Mutating an antibody Fv against a FAS1 domain-containing protein

The target is a FAS1 domain-containing protein, and the binder is an antibody Fv with a heavy chain (HC) and a light chain (LC).

Target sequence: MPGIRTAKFAALLAGGVLALTLGACGDTVSSGRTGSPSTAEPTVPTAASAPEQPFGPACPAEAGRGGAGSDPVVTAASHIPQLSILVAAIGTAGLANTLDSAQAVTLFAPTDDAFAKLSEPELAALLADRDELARVVAYHVVPRRVAPTALAGAHPTLQGGDLVVTGAVDDFTVNGGAQVVCGDIGTANATVYLVDTLLVPPAR

Starting binder: VH: QVQLVQSGAEVKKPGSSVKVSCKASGGTYNDLDFSWVRQAPGQGLEWMGSINTGIDTTNYAQKFQGRVTITADESTSTAYMELSSLRSEDTAVYYCARVELGIMRHWGQGTLVTVSS VL: DIQMTQSPSSVSASVGDRVTITCRASQGLSKLVNWYQQKPGKAPKLLIYAASKLRSGVPSRFSGSGSGTDFTLTISSLQPEDFATYYCQQFRGGTTFGQGTKVEIK

Predicted starting complex, target first:
């Protein structure tokens, strides 16, 4: 294999200013009860939640918590039939070992249906060279785990650009156009969100 | 353009094995993502299996499980399909096809394998 | 196994005729179906990918439609070079071809 040139730039370290504030430590001794406890409604909660499940209208059976949790992300994805094109693309891009070896990632995984939406020029652009395919795949990867409760907002990707997620609870849209159709799929090193549209990095 | 060139025709006896090669050239990718498809005389296309060296996987159609072995050599850009325990009904043209984003976009010329006593 | 049932098995038609070929899947495929053309002694050639998207260089008289379980290839005005055998192929989690439709001159 010809080696992939790794262009790594040193992380920008913001200069920290250590400010030491010497404040007098005034402990107020709390004598007795200063506040009334909030009286909780006397409901008997259902104690045990079922094992958490991925959410969304199009979750594959293979995505259940009992099935994929012990495999790293690309290996787990290879057992999900709806991700067959993405898994092949990751392999072609040379990113399979990188993603399976990562300590923690979030993968926004376009389904085969997402790839089926590509126009002729879009398909040609992805097939143009391995570096372009790798750039697009890397844009689908956030280099940390992002739980559904933290999913809304901007997330820097492995490619460098941001993904902007809107929505809440179990209804999320990425970059204003890609719908999350199954979310919170757990793997050994990743949280996976299936999207119905390929995410395109910002133009250079 | 991607070009796929397959090994030449073969005549085999029942019970033997055949190994067909498929060499790729002209592509922009190093990985081998290939399918093998056969066609018996006067019959339709039948998928046999695939290999993807980029993710180190092979898949076989259930009908051929246990008899087919698909391998690849990235250094020569060559995929191989070996079919064992040959029978007369294995007489067919065997095609390789390069898979690009889930699509069999480029096909080899085909290899006729004839199984007869 | 997802099975693809293609019909008709053959069609006899004249130049200029409209030809319709159908393919039915045993399971829902969304749009994950390709169409191929094969002439005698030649390898198949991709015509249509993802149910409806023409490969570059394929004449506009070819069209594809369908989603889910029912898919159609249409040739709007048959030309002499279109006499061939046509195959649908599913690519959802595996690969299965239809049995083929031979389009032959009347």
């Amino acid at each position: 294999m010809p080696g992939i040139r790794t262009a790594k730039f040193a992380a920008l370290l913001a200069g920290g200013v250590l400010a030491l504030t010497l404040g007098a430590c005034g402990d107020t001794v709390s004598s007795g009860r200063t506040g009334s406890p909030s009286t909780a409604e006397p409901t008997v909660p259902t104690a045990a939640s079922a094992p958490e499940q991925p959410f969304g209208p199009a979750c594959p059976a293979e995505a259940g918590r009992g099935g994929a949790g012990s495999d790293p992300v690309v290996t787990a994805a290879s057992h999900i039939p709806q991700l067959s094109i993405l898994v092949a693309a990751i392999g072609t891009a040379g990113l399979a070992n990188t993603l399976d070896s990562a300590q923690a990632v979030t993968l926004f995984a376009p389904t085969d249906d997402a790839f089926a939406k590509l126009s002729e020029p879009e398909l040609a652009a992805l097939l143009a060279d391995r570096d372009e395919l790798a750039r697009v795949v890397a844009y689908h990867v956030v280099p940390r785990r992002v739980a559904p409760t933290a999913l809304a907002g901007a997330h820097p990707t492995l490619q460098g650009g941001d993904l902007v997620v809107t929505g809440a609870v179990d209804d999320f849209t990425v970059n204003g156009g890609a719908q999350v159709v199954c979310g919170d799929i757990g793997t050994a090193n990743a949280t996976v969100y299936l999207v119905d549209t390929l995410l395109v990095p910002p133009a250079r | 353009q991607v070009q796929l060139v397959q090994s030449g025709a073969e005549v085999k006896k029942p019970g033997s094995s055949v190994k067909v090669s498929c060499k790729a050239s002209g592509g922009t990718y190093n990985d081998l993502d290939f399918s093998w498809v056969r066609q018996a005389p006067g019959q339709g296309l039948e998928w046999m299996g695939s290999i993807n060296t980029g993710i180190d996987t092979t898949n076989y159609a259930q009908k051929f499980q246990g008899r087919v072995t698909i391998t690849a050599d990235e250094s020569t850009s060559t995929a191989y399909m070996e079919l064992s325990s040959l029978r007369s009904e294995d007489t067919a043209v065997y095609y390789c096809a390069r898979v690009e984003l889930g699509i069999m976009r480029h096909w080899g010329q085909g290899t006729l394998v004839t199984v007869s006593s | 196994d997802i099975q693809m049932t293609q019909s008709p098995s053959s069609v006899s038609a004249s130049v200029g005729d409209r030809v319709t070929i159908t393919c039915r899947a045993s399971q829902g495929l969304s749009k994950l179906v390709n169409w191929y053309q094969q002439k005698p002694g030649k390898a198949p050639k991709l015509l249509i990918y993802a149910a409806s998207k023409l490969r570059s260089g394929v004449p506009s008289r070819f069209s594809g439609s369908g989603s889910g379980t029912d898919f159609t290839l249409t040739i709007s005005s048959l030309q002499p070079e279109d006499f061939a055998t046509y195959y649908c192929q599913q690519f959802r989690g595996g690969t299965t071809f239809g049995q083929g439709t031979k389009v032959e001159i009347k």

The site is mostly helical. It includes nonpolar Ile85, Val87, Leu123, Leu126 and Leu127, along with polar Thr92 and acidic Asp112, Asp113 and Glu120. Binder residues are marked HC or LC and numbered sequentially along each chain; unmarked residues are the target's.

All structures and binding effects here are computed, and none is measured. Each variant is compared with the parent sequence, the best design up to that point.

1. Q: Is HC I103L, in CDR-H3, predicted to improve on the parent sequence? A: Yes, it is an improvement. Both isomers only graze Leu123, while LC Ser56 newly packs against Glu120. The changed branching may let the loops settle differently, but the local contacts do not explain the gain. This variant becomes the parent sequence.

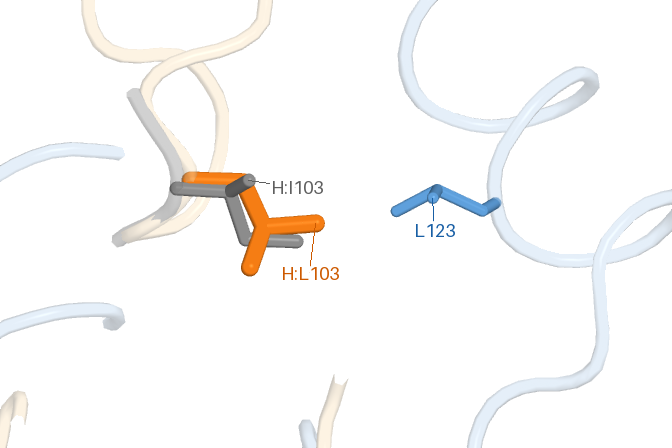
HC I103L beside target Leu123, with the old side chain gray, the new one orange and the target blue. Here and below, any dashes link polar atoms that lie close in one sampled model; the text counts only contacts that most of the models share.

2. Q: Does the variant with LC K31N, A50Y and G93Y enhance predicted binding? A: No, it reduces it. LC Tyr50 extends alanine's contact with Ala116 to Ile85 and Phe115, LC Tyr93 packs on Pro81, and LC Asn31 stays peripheral. However, LC Tyr49 loses its hydrogen bond to the Leu118 backbone, and LC Lys53 stops packing on Lys117 and Leu118. The added bulk may displace these neighbours.

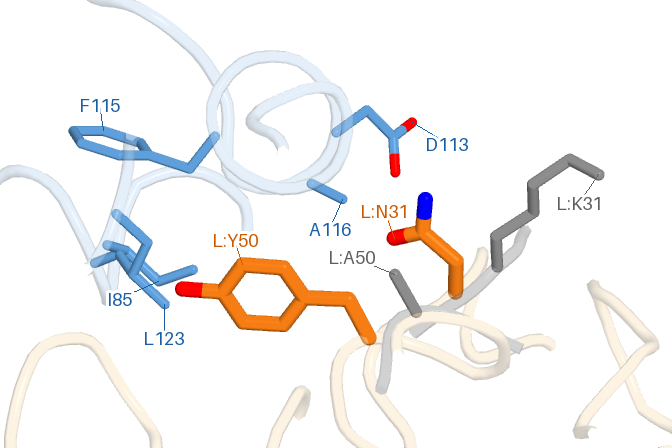
LC A50Y and K31N with target Ile85, Asp113, Phe115 and Ala116.

3. Q: Up, down or flat: modelled binding after LC S30G, Y49E and L54H? A: Sharply down. LC Tyr49, a framework residue, packs on Leu123 and hydrogen-bonds to the backbone of Leu118 and Glu120. Glutamate gives this up and puts a like charge near Glu120, probably causing repulsion. LC Gly30 also forfeits serine's hydrogen bond to Asp113, while LC position 54 remains marginal.

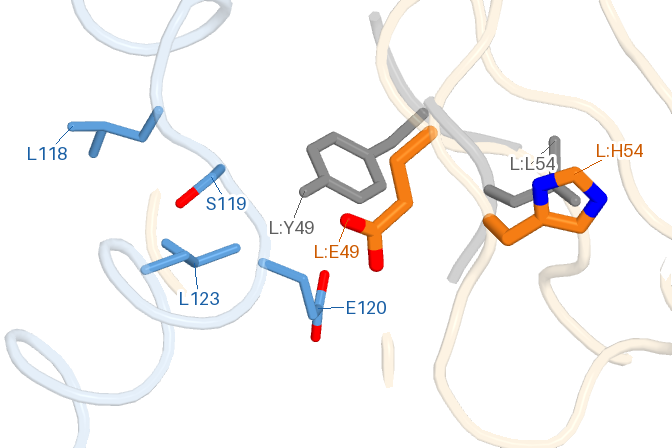
LC Y49E and L54H with target Leu118, Glu120 and Leu123.

4. Q: With HC I55V, in CDR-H2, what would you anticipate for binding? A: Essentially no predicted change. Valine packs against Val87 as isoleucine does, so the extra carbon seems dispensable. The parent sequence stays.

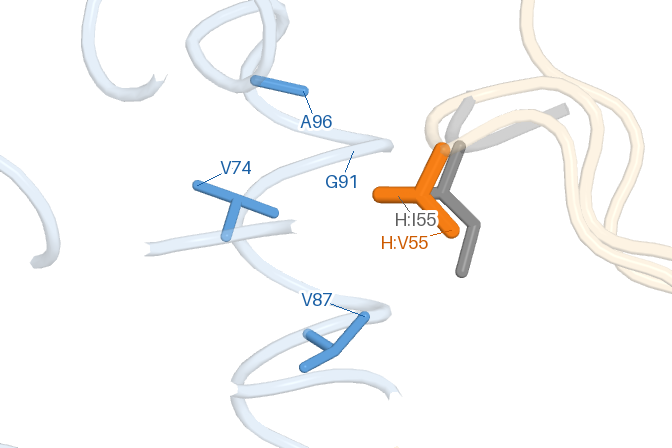
HC I55V with target Val87, Gly91 and Ala96.

5. Q: Are HC N30T, HC R105K and LC A50G together a predicted gain or loss? A: Seemingly a large loss. HC Lys105 forms a salt bridge with Glu120 but lacks arginine's packing on Leu127, and LC Gly50 leaves Ala116. HC position 30 still just brushes Arg130, while HC Tyr29 loses a hydrogen bond to the Leu126 backbone. The new charge pair apparently cannot offset these losses.

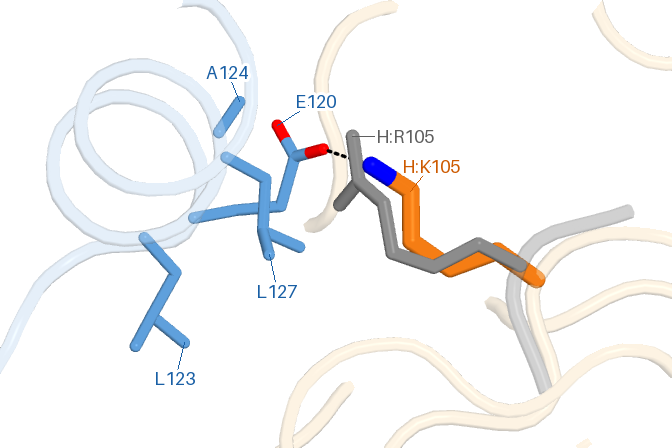
HC R105K with target Glu120, Leu123 and Leu127.

6. Q: Do HC Y29I, HC L101M and LC L32R leave predicted binding unchanged? A: No, it falls steeply, and the complex cannot be modelled reliably. In the parent sequence, HC Tyr29 lies against Thr92, Leu127, Asp129 and Arg130, HC Leu101 against Ile85, Leu123, Leu126 and Leu127, and LC Leu32 against Asp112. Reshaping them together may remove too much support, but the new contacts are unknown.

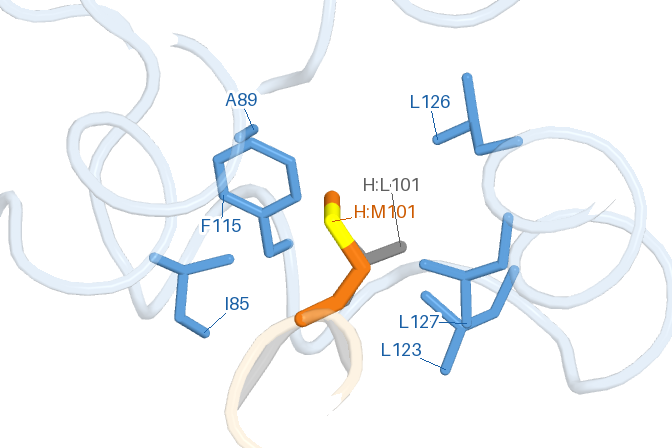
HC L101M with target Ile85, Leu123, Leu126 and Leu127.

7. Q: Is the variant with HC Y29F, I55S and R105S a predicted improvement? A: No, it is a long step backward. Without tyrosine's hydroxyl, HC Phe29 makes no hydrogen bonds to the Leu126 and Leu127 backbone, and it packs only on Asp129 and Arg130. The serines give up packing on Val87 and Leu127, and HC Asp31 and LC Tyr49 lose hydrogen bonds too. The damage is probably shared.

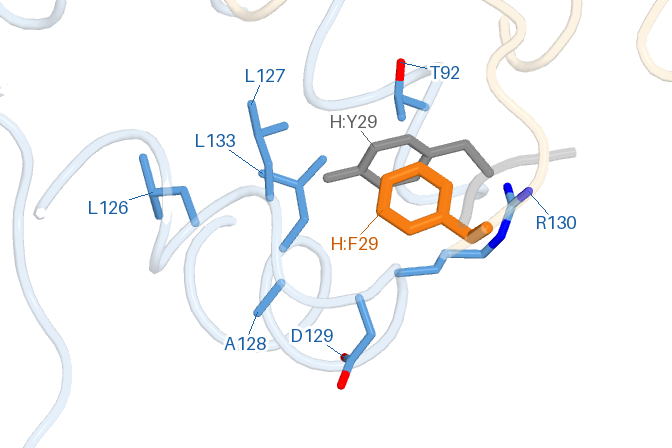
HC Y29F with target Thr92, Leu126, Leu127, Asp129 and Arg130.

8. Q: Does HC G102I, in CDR-H3, enhance modelled binding? A: No, it is about the same. Glycine hardly reaches Ile85, whereas isoleucine packs on Ile85, Phe115 and Leu123. HC Arg105 trades Leu127 for a salt bridge with Glu120, and hydrogen bonds from HC Tyr29 to Leu126 and HC Asp31 to Thr92 disappear. Gains and losses seem to cancel, and glycine stays.

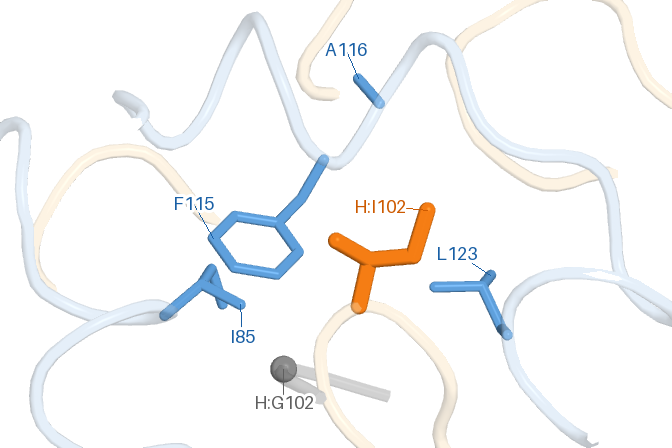
HC G102I with target Ile85, Phe115 and Leu123.

9. Q: Up, down or flat: predicted binding after HC D31L, HC E100D and LC R55L? A: Flat. HC Leu31 cannot hydrogen-bond to Thr92 as aspartate does, while HC Asp100 keeps glutamate's packing on Leu127. LC Leu55 packs on Glu120, which arginine only skims, and HC Asn52 gains a hydrogen bond to the Ala88 backbone. These exchanges may balance out, and none is kept.

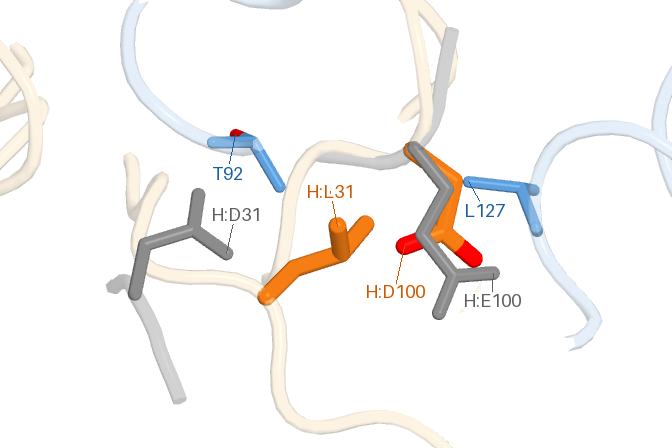
HC D31L and E100D with target Thr92 and Leu127, the old binder overlaid on the new pose.

10. Q: What would you anticipate from HC D31N, HC F34I and LC V33L? A: A predicted improvement. HC Asn31 keeps aspartate's packing and hydrogen bond with Thr92, without the charge. The other mutated positions make no lasting target contact before or after, but may adjust the CDR-H1 and CDR-L1 loops from within. HC Arg105 gains a salt bridge with Glu120. No mutation can be credited alone, and all three enter the parent sequence.

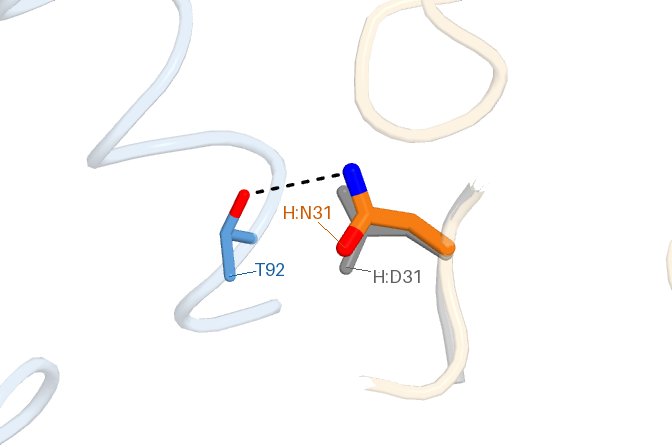
HC D31N with target Thr92.

11. Q: Is the variant with HC E100F, LC Y49I and LC L54Y a gain or a loss for predicted binding? A: Seemingly a heavy loss. HC Phe100 adds Leu126 to the Leu127 contact, and LC position 54 still only brushes Glu120. LC Ile49 loses tyrosine's backbone hydrogen bonds and its packing on Leu123. As in variant 3, new backbone bonds from LC Lys53 bring no rescue. Losing the tyrosine is the likely cause, though both variants also change LC Leu54.

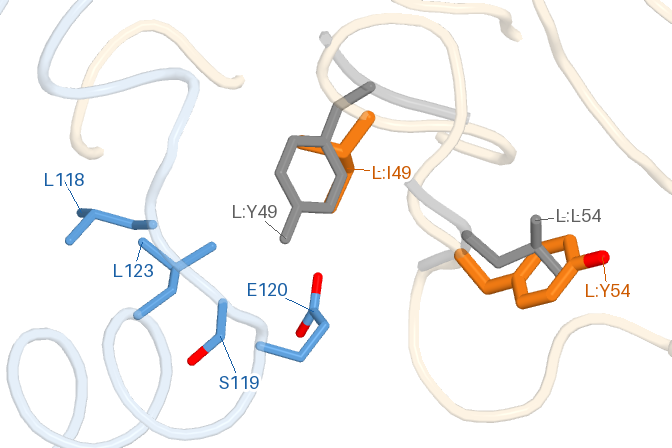
LC Y49I and L54Y with target Leu118, Glu120 and Leu123.

12. Q: Do LC L32K, R55K and S56T leave modelled binding unchanged? A: No, it drops markedly. Where leucine packs on Asp112 and Asp113, LC Lys32 forms a salt bridge with Asp112 and a hydrogen bond to the Pro81 backbone. Yet the pose shifts, HC Asn31 loses its bond to Thr92, and LC Thr56, like LC Lys55, merely grazes Glu120. An attractive local pairing may come at the expense of the overall fit.

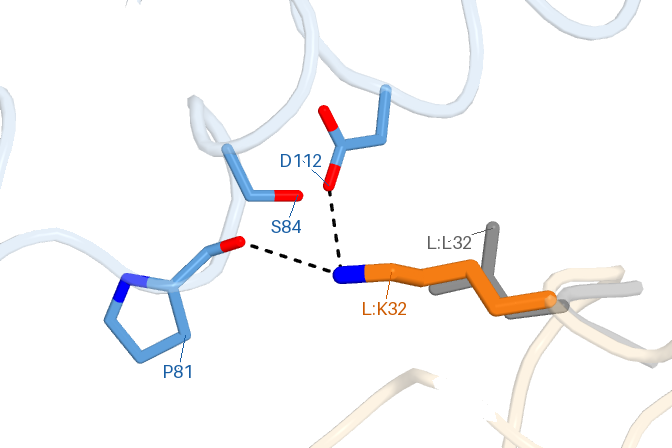
LC L32K with target Pro81, Ser84 and Asp112, the old binder overlaid on the new pose.

13. Q: Is HC D33I, in CDR-H1, predicted to improve on the parent sequence? A: No, it is on par. Aspartate lightly touches Ala88, and isoleucine lightly touches Ala88 and Thr92. Neither seems engaged enough to matter, so aspartate stays.

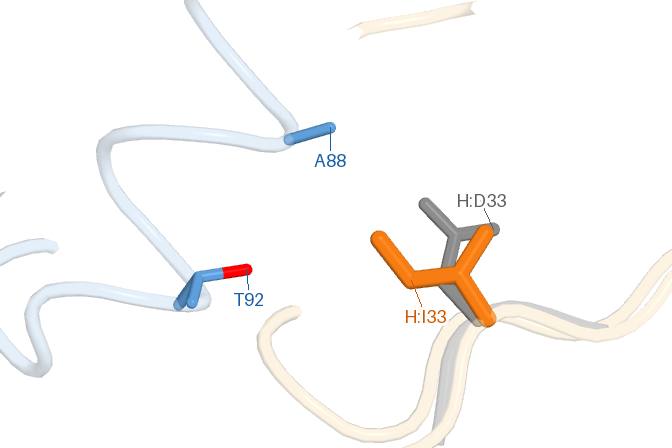
HC D33I with target Ala88 and Thr92.

14. Q: Do HC Y29F, HC G54A and LC L32V enhance predicted binding? A: No, they greatly reduce it. HC Phe29 preserves the ring's packing but loses the hydrogen bond to the Leu126 backbone. The shorter LC Val32 leaves Asp112 and scarcely reaches Asp113, while HC Ala54 gains packing on Gly91. The missing hydroxyl and shortened reach are both plausible causes.

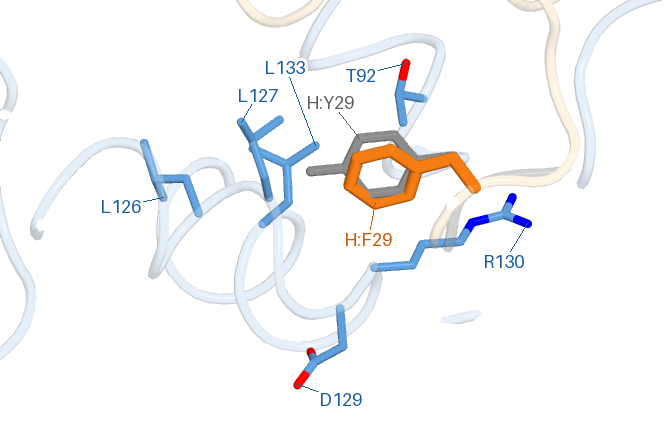
HC Y29F with target Thr92, Leu126, Leu127 and Arg130.

15. Q: Up, down or flat: computed binding after HC Y29F, HC L101H and LC L32I? A: Far down, with no trustworthy pose from which to read contacts. The positions are those of variant 6. Polar histidine probably suits the nonpolar patch under HC Leu101 poorly, but the tyrosine hydroxyl and the shape of LC Leu32 are lost as well.

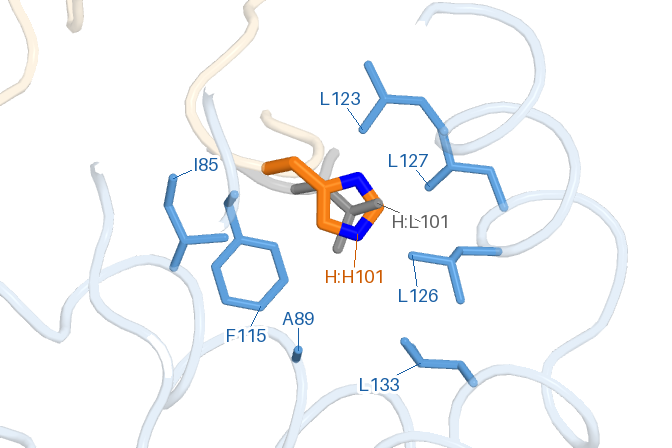
HC L101H with target Ile85, Leu123, Leu126 and Leu127, the variant overlaid on the earlier design's pose.

16. Q: What would you anticipate for binding with LC S56N, in CDR-L2? A: Essentially no predicted change. Asparagine packs against Glu120 as serine does, suggesting that either small polar residue serves. Serine stays.

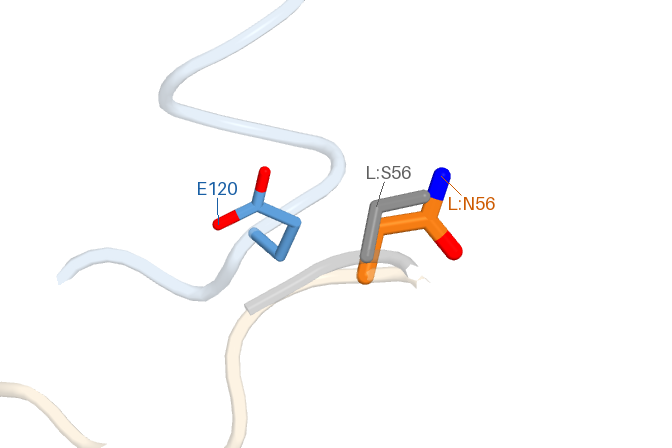
LC S56N with target Glu120.

The best design is variant 10, carrying HC D31N, F34I and I103L and LC V33L. It is predicted to bind better than the starting binder, with a confidently modelled interface.

Final binder: VH: QVQLVQSGAEVKKPGSSVKVSCKASGGTYNNLDISWVRQAPGQGLEWMGSINTGIDTTNYAQKFQGRVTITADESTSTAYMELSSLRSEDTAVYYCARVELGLMRHWGQGTLVTVSS VL: DIQMTQSPSSVSASVGDRVTITCRASQGLSKLLNWYQQKPGKAPKLLIYAASKLRSGVPSRFSGSGSGTDFTLTISSLQPEDFATYYCQQFRGGTTFGQGTKVEIK

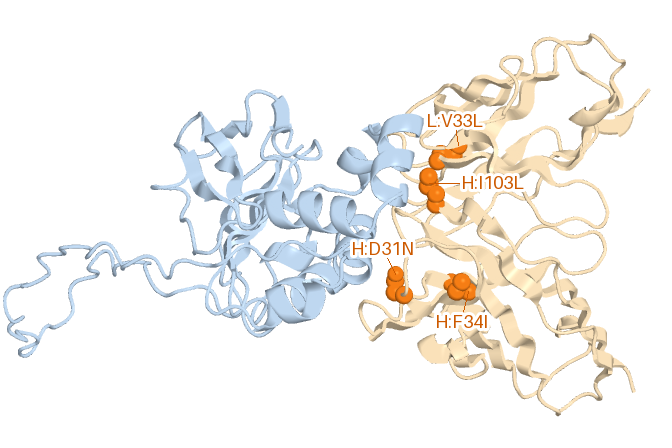
The final complex, with the target pale blue, the binder pale orange and side chains that differ from the start as orange spheres.

What does this target want from a binder? The predictions favor leucine at HC 101 against Ile85, Leu123, Leu126 and Leu127, and tyrosines at HC 29 and LC 49, which combine ring packing with hydrogen bonds to the target backbone. They also favor leucine at LC 32 beside Asp112 and Asp113, alanine at LC 50 against Ala116, and arginine at HC 105, which reaches both Glu120 and Leu127. Replacements at these positions always come with other mutations, so their individual importance is inferred.

Around this core, the best design has asparagine at HC 31 for Thr92 and serine at LC 30 for Asp113. There is latitude for isoleucine or valine at HC 55, serine or asparagine at LC 56, and isoleucine at HC 33 or 102. The predicted gains come from conservative mutations that preserve the main contacts. The predictions argue against placing an acid at LC 49 near Glu120, stripping the tyrosine hydroxyls, or adding bulk or salt bridges at the cost of existing packing and hydrogen bonds.